# Reading a Nanobody Interface, One Swap at a Time

The target is a DUF3168 domain-containing protein from Coriobacteriales; "DUF" marks a domain of unknown function. The binder is a nanobody of 126 residues. Residues are numbered sequentially along each chain, not by an antibody scheme.

Target sequence: MDAERACVDYLNACCVGAPAYYDVPDPRPSTLVVVERTGGGAGEGPTSRPVLDIQCWAGSRRDAALLAQSVGDALADMPGAVENVAHASVASTFRDRDLESGSPRYHLVCELYANE

Starting binder sequence: QVQLVESGGGLVQAGDSLRLSCAASGRTDDIDAVAWFRQAPGKEREFVAAIHWLFETPYYADSVRGRFTISKDNAKNTVNLRMNSLKSEDTAIYYCAARLRRRRFLAQPEGSYDYWGQGTQVTVSS

Backbone model:
């Protein structure tokens, strides 16, 4: 399973509040979601356990937090909505600012159990 | 509770434009998203477009992307669907639907929407 593509497609179907992308587009929208696989191998046997960093960008810290809440709610329902995802959980949430732009963002670290 | 009232449907010719409106009233502060769905005779209801209530981000089905525009009028709590370059395949009853913030995100998008209007007929003749 291409976990990044599956997550991007799912979030874009959910109307979470911003478009989701694999890569930050140029020019960057002020409000967007970026999905990046940061861990988890192919797994063993028919399952994999990808780890995703899901970045919620907005024009303000408050809007980024609201977007992150919406995205987190959608991720929790991913197993009921996306075939081949057996489990999904948000393992941690943290915030930072992009060093180049100063733009606020929230990170959701999401662990999936994916079947092939 | 949320009430939704659609308006703007009618009979038009292929290539024409039409504007649908969905007026929301009641407890609109709980709305998370508003969407348009449509159902042609003998077919299943299908997603057309949605707009996020807070961020106003539009979402479109592939069949209408580039021809339809969804927008929100905050002063009137109204969601509009501007339909350009209409085709006979766009003939359907168009339904407005609202999703509340504490809904489930389901594989069938219509299942995520809690409140529905009664629908407005759009008929596109050649």
């Amino acid at each position: 399973m291409d976990a990044e593509r599956a997550c991007v497609d799912y979030l874009n179907a959910c109307c979470v509040g911003a478009p989701a992308y694999y890569d930050v587009p140029d020019p960057r929208p002020s409000t967007l979601v970026v999905v990046e696989r940061t861990g988890g191998g192919a797994g063993e046997g028919p399952t994999s356990r990808p780890v995703l960093d899901i970045q919620c960008w907005a024009g303000s810290r408050r809007d980024a937090a609201l977007l992150a809440q919406s995205v987190g709610d959608a991720l929790a329902d991913m197993p009921g909505a996306v075939e081949n995802v057996a489990h999904a959980s948000v393992a941690s949430t943290f915030r930072d600012r992009d060093l180049e732009s100063g733009s606020p963002r929230y990170h959701l670290v999401c662990e999936l159990y994916a079947n092939e | 509770q949320v009430q939704l009232v659609e308006s703007g449907g009618g009979l038009v010719q292929a290539g024409d434009s039409l504007r649908l409106s969905c007026a929301a009233s009641g407890r609109t502060d709980d709305i998370d998203a508003v969407a348009w769905f449509r159902q042609a005779p003998g077919k299943e209801r299908e997603f057309v477009a949605a707009i996020h209530w807070l961020f106003e981000t539009p979402y479109y089905a592939d069949s209408v992307r580039g021809r339809f525009t969804i927008s929100k009028d905050n002063a009137k709590n109204t969601v509009n669907l501007r339909m350009n370059s209409l085709k006979s395949e766009d003939t359907a009853i168009y339904y407005c639907a609202a999703r509340l913030r504490r809904r489930r995100f389901l594989a069938q998008p219509e299942g995520s929407y809690d409140y529905w209007g009664q629908g407005t007929q759009v008929t596109v003749s050649s």

## The site

Every structure here is a computed model, and so is every effect on binding; none of it has been tested in the laboratory.

The target offers two kinds of surface. One is the loop C15 to P19, just after the helical residues Y10 to C14, where the backbone is open to hydrogen bonds. The other is a helical surface running from R62 to A81, with greasy patches at L66 and L67 and acidic residues at D63, D73 and D77.

In the starting binder, CDR2 covers the loop. H52, T57 and Y59 all hydrogen-bond to its backbone, while L54 and F55 reach the helical surface. In CDR3, R99 hydrogen-bonds to the backbone of C14 and C15, and F105 sits against C14, D73, A74 and D77.

Each step below is compared with the parent sequence, meaning the best design so far. A swap is carried forward only when the step improves on that parent.

## CDR2 and the CDR3 phenylalanine

**Step 1** pairs T57→S in CDR2 with F105→G in CDR3. The pair is computed to be unfavorable, and the parent sequence stays as it is. S57 keeps the side-chain hydrogen bond to the backbone of G17 but loses the contact with G17 and A18. G105 has no side chain to offer: it leaves only a faint contact with D77, and the backbone hydrogen bond there is gone. Losing the aromatic ring probably matters, but the two swaps are not separated.

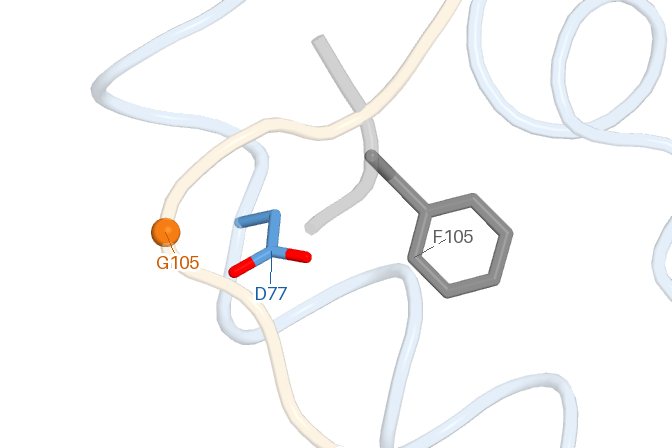
Close-up of F105→G, with the old binder laid onto the new pose: old side chain gray, new one orange, target residue D77 blue. Only one of the repeated predictions is pictured each time, with dashes for its possible hydrogen bonds; only those that persist from model to model count as bonds in the text.

**Step 2** is L54→Y in CDR2. Predicted affinity rises, and Y54 joins the parent sequence. L54 touches only L66. Y54 still covers L66, adds contact with D63, and hydrogen-bonds to both R62 and D63. The likely reason is that tyrosine is both aromatic and polar, which suits a greasy residue with charged neighbors.

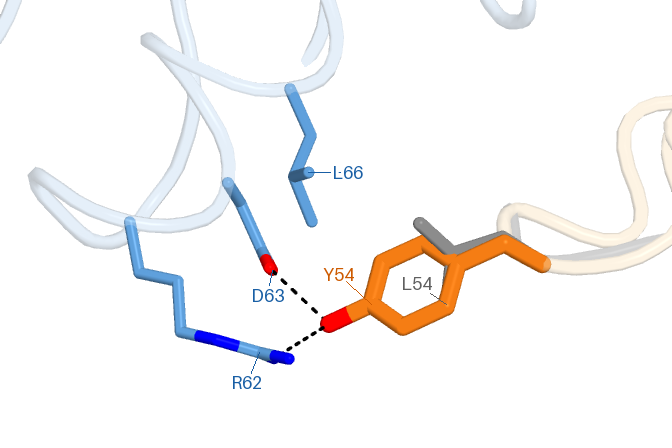
Close-up of L54→Y beside target residues R62, D63 and L66.

**Step 3** is T57→D, at the CDR2 position facing G17. It is computed to be favorable, and D57 is carried forward. The contacts do not readily explain this. D57 gives up threonine's hydrogen bond to the backbone of G17 and rests against G17 and A18 instead. Nearby, Y59 gains A13 but loses C15 and its hydrogen bond to the backbone of V16, and F55 loses T31.

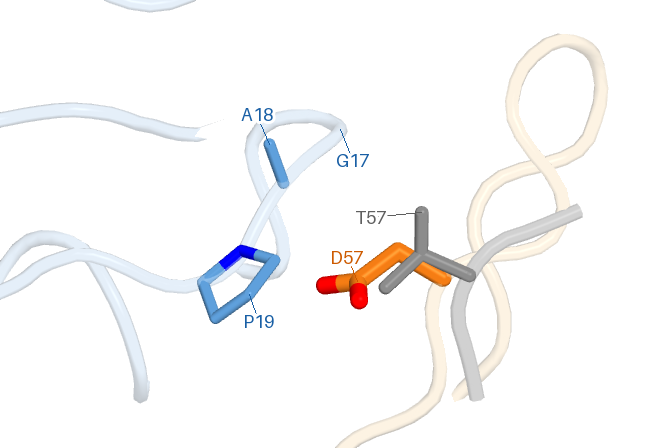
Close-up of T57→D beside target residues G17, A18 and P19.

## CDR1, then back to the aromatic contacts

**Step 4** is D30→S in CDR1. The computed effect is neutral, so the parent sequence keeps D30. Neither side chain has a steady contact with the target, which fits the result: with nothing held, there is little to lose.

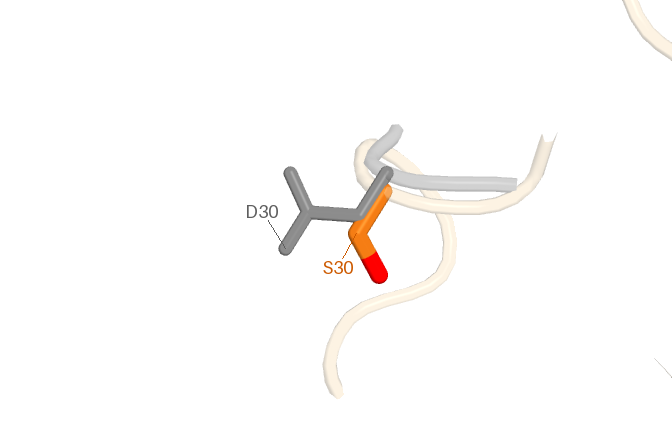
Close-up of D30→S, with no target residue close enough to be drawn.

**Step 5** is F105→V in CDR3, this time alone. Predicted affinity falls, and F105 stays. V105 keeps the backbone hydrogen bond to D77 and touches Y10 and C14, but it no longer reaches D73, A74 or the side of D77. Valine is greasy but smaller and not aromatic, so lost coverage is the probable cause.

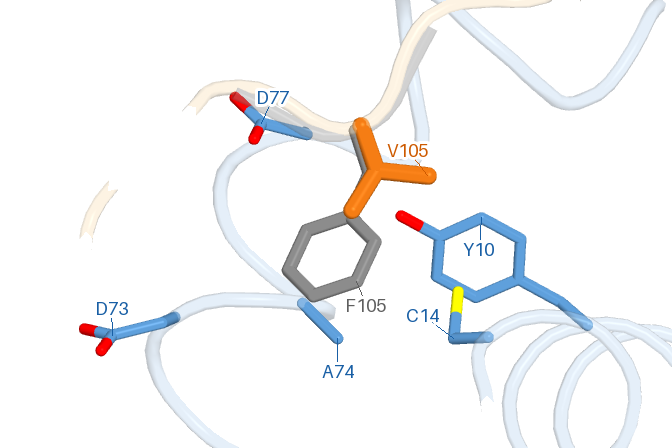
Close-up of F105→V beside target residues Y10, C14, D73, A74 and D77.

**Step 6** combines Y54→T in CDR2 with the same F105→V. Predicted affinity falls by a large margin, and the parent sequence is unchanged. T54 has no steady contact, so the hydrogen bonds to R62 and D63 and the cover over L66 all disappear. V105 keeps its backbone bond to D77 but otherwise touches only A74. Step 5 starts from the same parent and shows a smaller loss for F105→V alone, so Y54→T appears to add a cost of its own. Threonine is polar, but it is probably too small here.

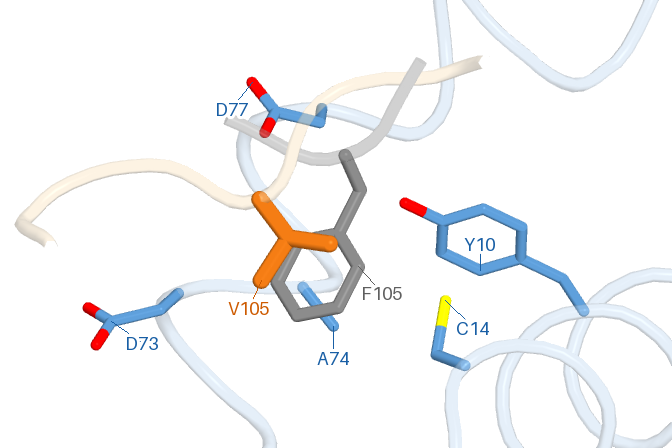
Close-up of F105→V, in the variant that also carries Y54→T, beside target residues Y10, C14, D73, A74 and D77.

## Where CDR3 meets the loop and the helix

**Step 7** is R99→Y, early in CDR3. It is computed to be strongly unfavorable, and R99 stays. The arginine side chain hydrogen-bonds to the backbone of C14 and C15. With Y99, the model does not settle on a reliable placement, so the new contacts cannot be read. Losing a long, charged, hydrogen-bonding side chain is a reasonable suspect, though only an inference.

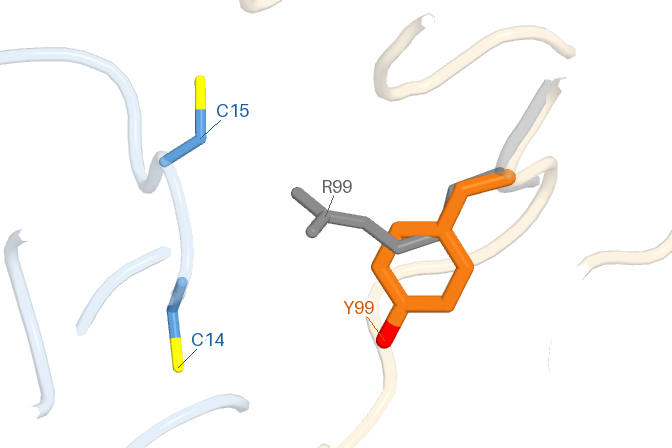
Close-up of R99→Y, with the variant laid onto the earlier design's pose, beside target residues C14 and C15.

**Step 8** is L106→V, next to F105. The computed effect is neutral, and L106 remains. Leucine only grazes A81; valine grazes G80 and A81. Exchanging one slight greasy contact for another would be expected to change little.

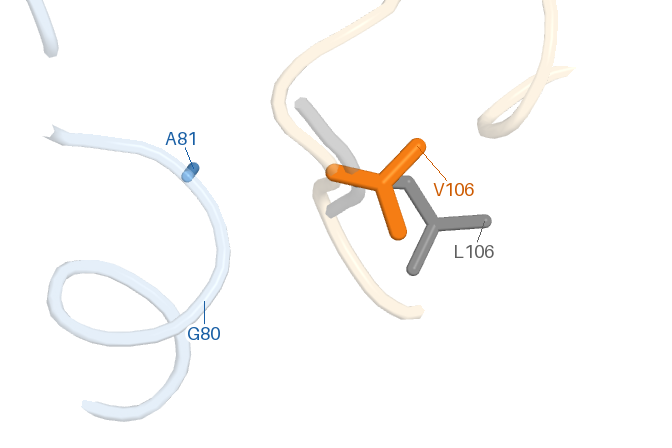
Close-up of L106→V beside target residues G80 and A81.

**Step 9** returns to CDR2 with A50→P. Predicted affinity holds level, and A50 stays. Both residues sit against C15, and since both are small and nonpolar, the match is unsurprising.

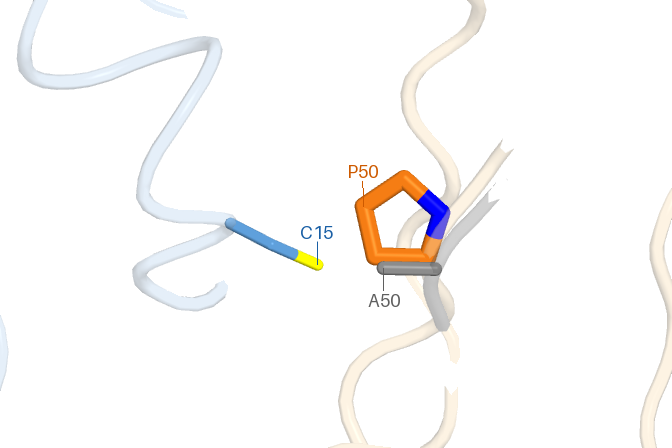
Close-up of A50→P beside target residue C15.

**Step 10** joins two CDR3 swaps, L106→R and P109→E. The pair is computed to be favorable, and both enter the parent sequence. R106 rests against Y10 and A81 and hydrogen-bonds to the backbone of A81, far more than L106 managed. E109, like P109 before it, has no steady contact. Elsewhere, R102 now touches S70 and forms a salt bridge with D73, and F55 regains T31, while F105 loses its contact with D77 and A107 its contact with A81. The new contacts point toward R106, but the swaps are never tested apart, so the credit stays shared.

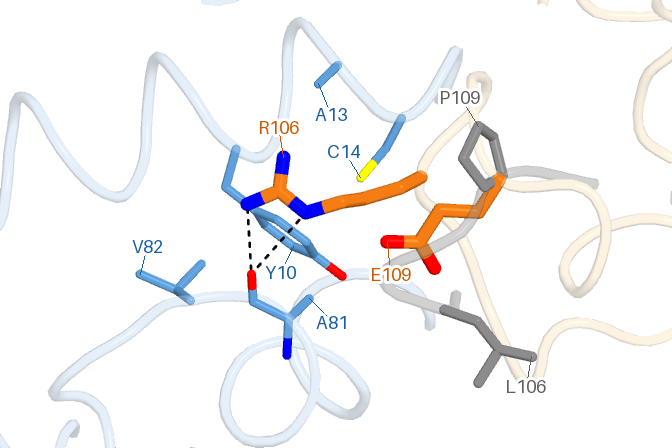
Close-up of L106→R and P109→E, with the old binder laid onto the new pose, beside target residues Y10, A13, C14, A81 and V82.

## The acidic helix

**Step 11** replaces two CDR3 arginines, R102→Y and R104→Y. Predicted affinity falls by a large margin, and both arginines stay. In the parent sequence, R102 forms a salt bridge with D73 and R104 forms one with D77. The tyrosines only graze this surface. The backbone hydrogen bond from F105 to D77 goes too, as does R106's contact with Y10. Uncharged tyrosine cannot replace a positive charge facing an acid, which likely explains much of the loss, but the share of each swap is unknown.

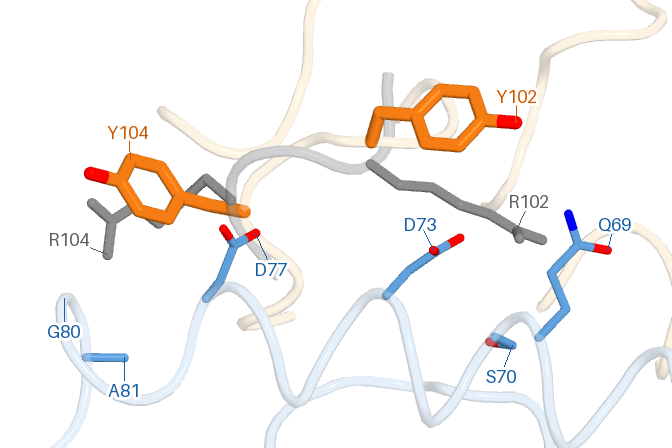
Close-up of R102→Y and R104→Y beside target residues Q69, S70, D73, D77, G80 and A81.

## The loop and CDR2 again

**Step 12** is D57→T, which reverses step 3 in the newer parent. The computed effect is neutral, and D57 stays. T57 recovers its hydrogen bond to the backbone of G17 but loses A18, and Y59 trades A13 for C15. The gain seen for aspartate in step 3 therefore seems to depend on the rest of the binder.

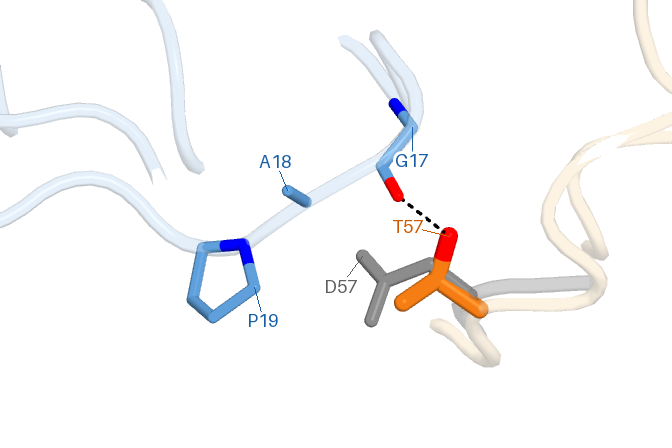
Close-up of D57→T beside target residues G17, A18 and P19.

**Step 13** pairs H52→Y in CDR2 with R104→A in CDR3. It is computed to be strongly unfavorable, and the parent sequence stands. H52 covers C15, V16 and G17 and hydrogen-bonds to the backbone of V16; R104 holds the salt bridge with D77. Neither replacement is placed reliably by the model. Alanine certainly cannot form a salt bridge, but how the loss divides between the two positions is open.

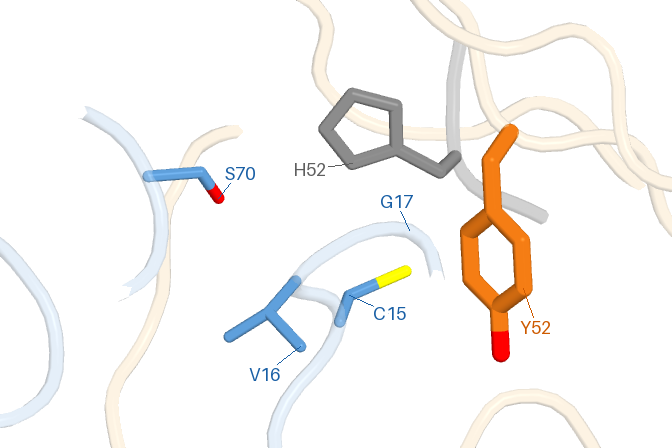
Close-up of H52→Y beside target residues C15, V16, G17 and S70.

**Step 14** is Y59→F in CDR2. Predicted affinity is unchanged, and Y59 stays. F59 keeps A13 and loses N12. The two side chains differ only by a hydroxyl, and in this parent Y59 shows no hydrogen bond for that hydroxyl to make.

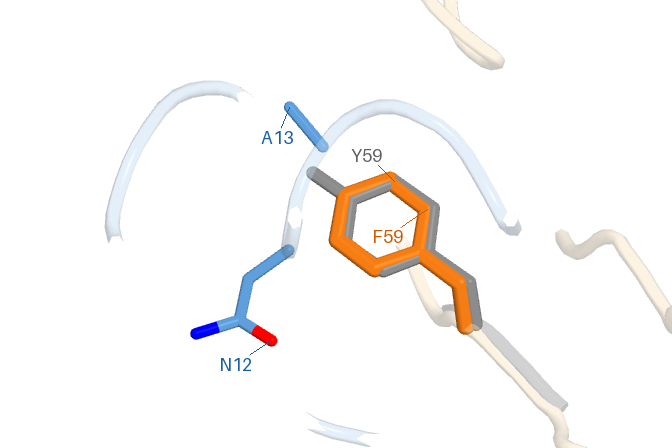
Close-up of Y59→F beside target residues N12 and A13.

**Step 15** is Y54→I. It is computed to be unfavorable, and Y54 stays. I54 has no steady contact and cannot form side-chain hydrogen bonds to R62 or D63. In CDR3, R101 takes over the salt bridge with D73 from R102, and F105 loses its backbone hydrogen bond to D77.

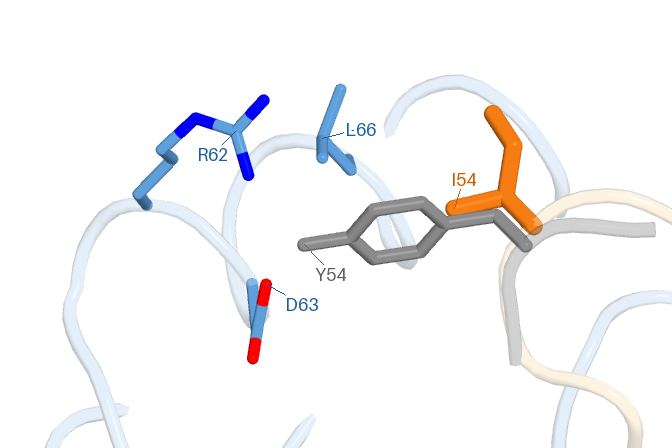
Close-up of Y54→I beside target residues R62, D63 and L66.

**Step 16** is Y54→W. Predicted affinity falls here as well, and the parent sequence keeps Y54. W54 holds L66 and a hydrogen bond to D63 but loses the one to R62. R102 also loses S70 and its salt bridge with D73. An aromatic ring alone, it seems, does not fully replace tyrosine.

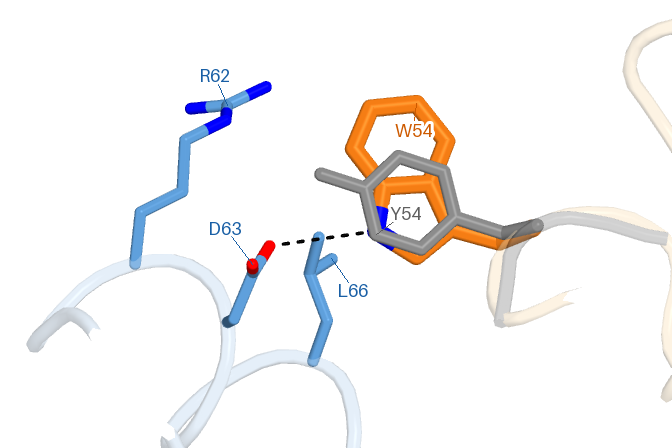
Close-up of Y54→W beside target residues R62, D63 and L66.

## The best design and what the site wants

The best design is the parent left by step 10: the starting binder with L54→Y, T57→D, L106→R and P109→E. Its predicted affinity is far above the start's.

Final binder sequence: QVQLVESGGGLVQAGDSLRLSCAASGRTDDIDAVAWFRQAPGKEREFVAAIHWYFEDPYYADSVRGRFTISKDNAKNTVNLRMNSLKSEDTAIYYCAARLRRRRFRAQEEGSYDYWGQGTQVTVSS

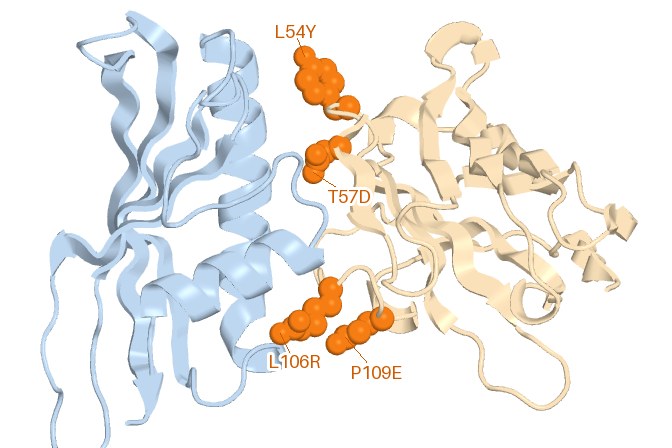
The whole final complex, target pale blue and binder pale orange, with the side chains that differ from the start as orange spheres.

The predictions favor tyrosine at position 54, where leucine, isoleucine, threonine and tryptophan all fare worse beside R62, D63 and L66. They favor a large aromatic at 105, since valine falls short there on its own. They also favor keeping R99 against the backbone of C14 and C15.

The acids D73 and D77 appear to want positive charge from R102 and R104, so uncharged replacements are best avoided, although these positions were only changed in pairs. R106 is promising at A81 but was tested only alongside E109. H52 looks worth keeping for its contacts with the loop, with the same caution.

Other positions are more forgiving. Position 50 accepts alanine or proline, and 59 accepts tyrosine or phenylalanine. At 57, aspartate helps in one parent and merely equals threonine in another. D30, far from any steady contact, offers little to work with.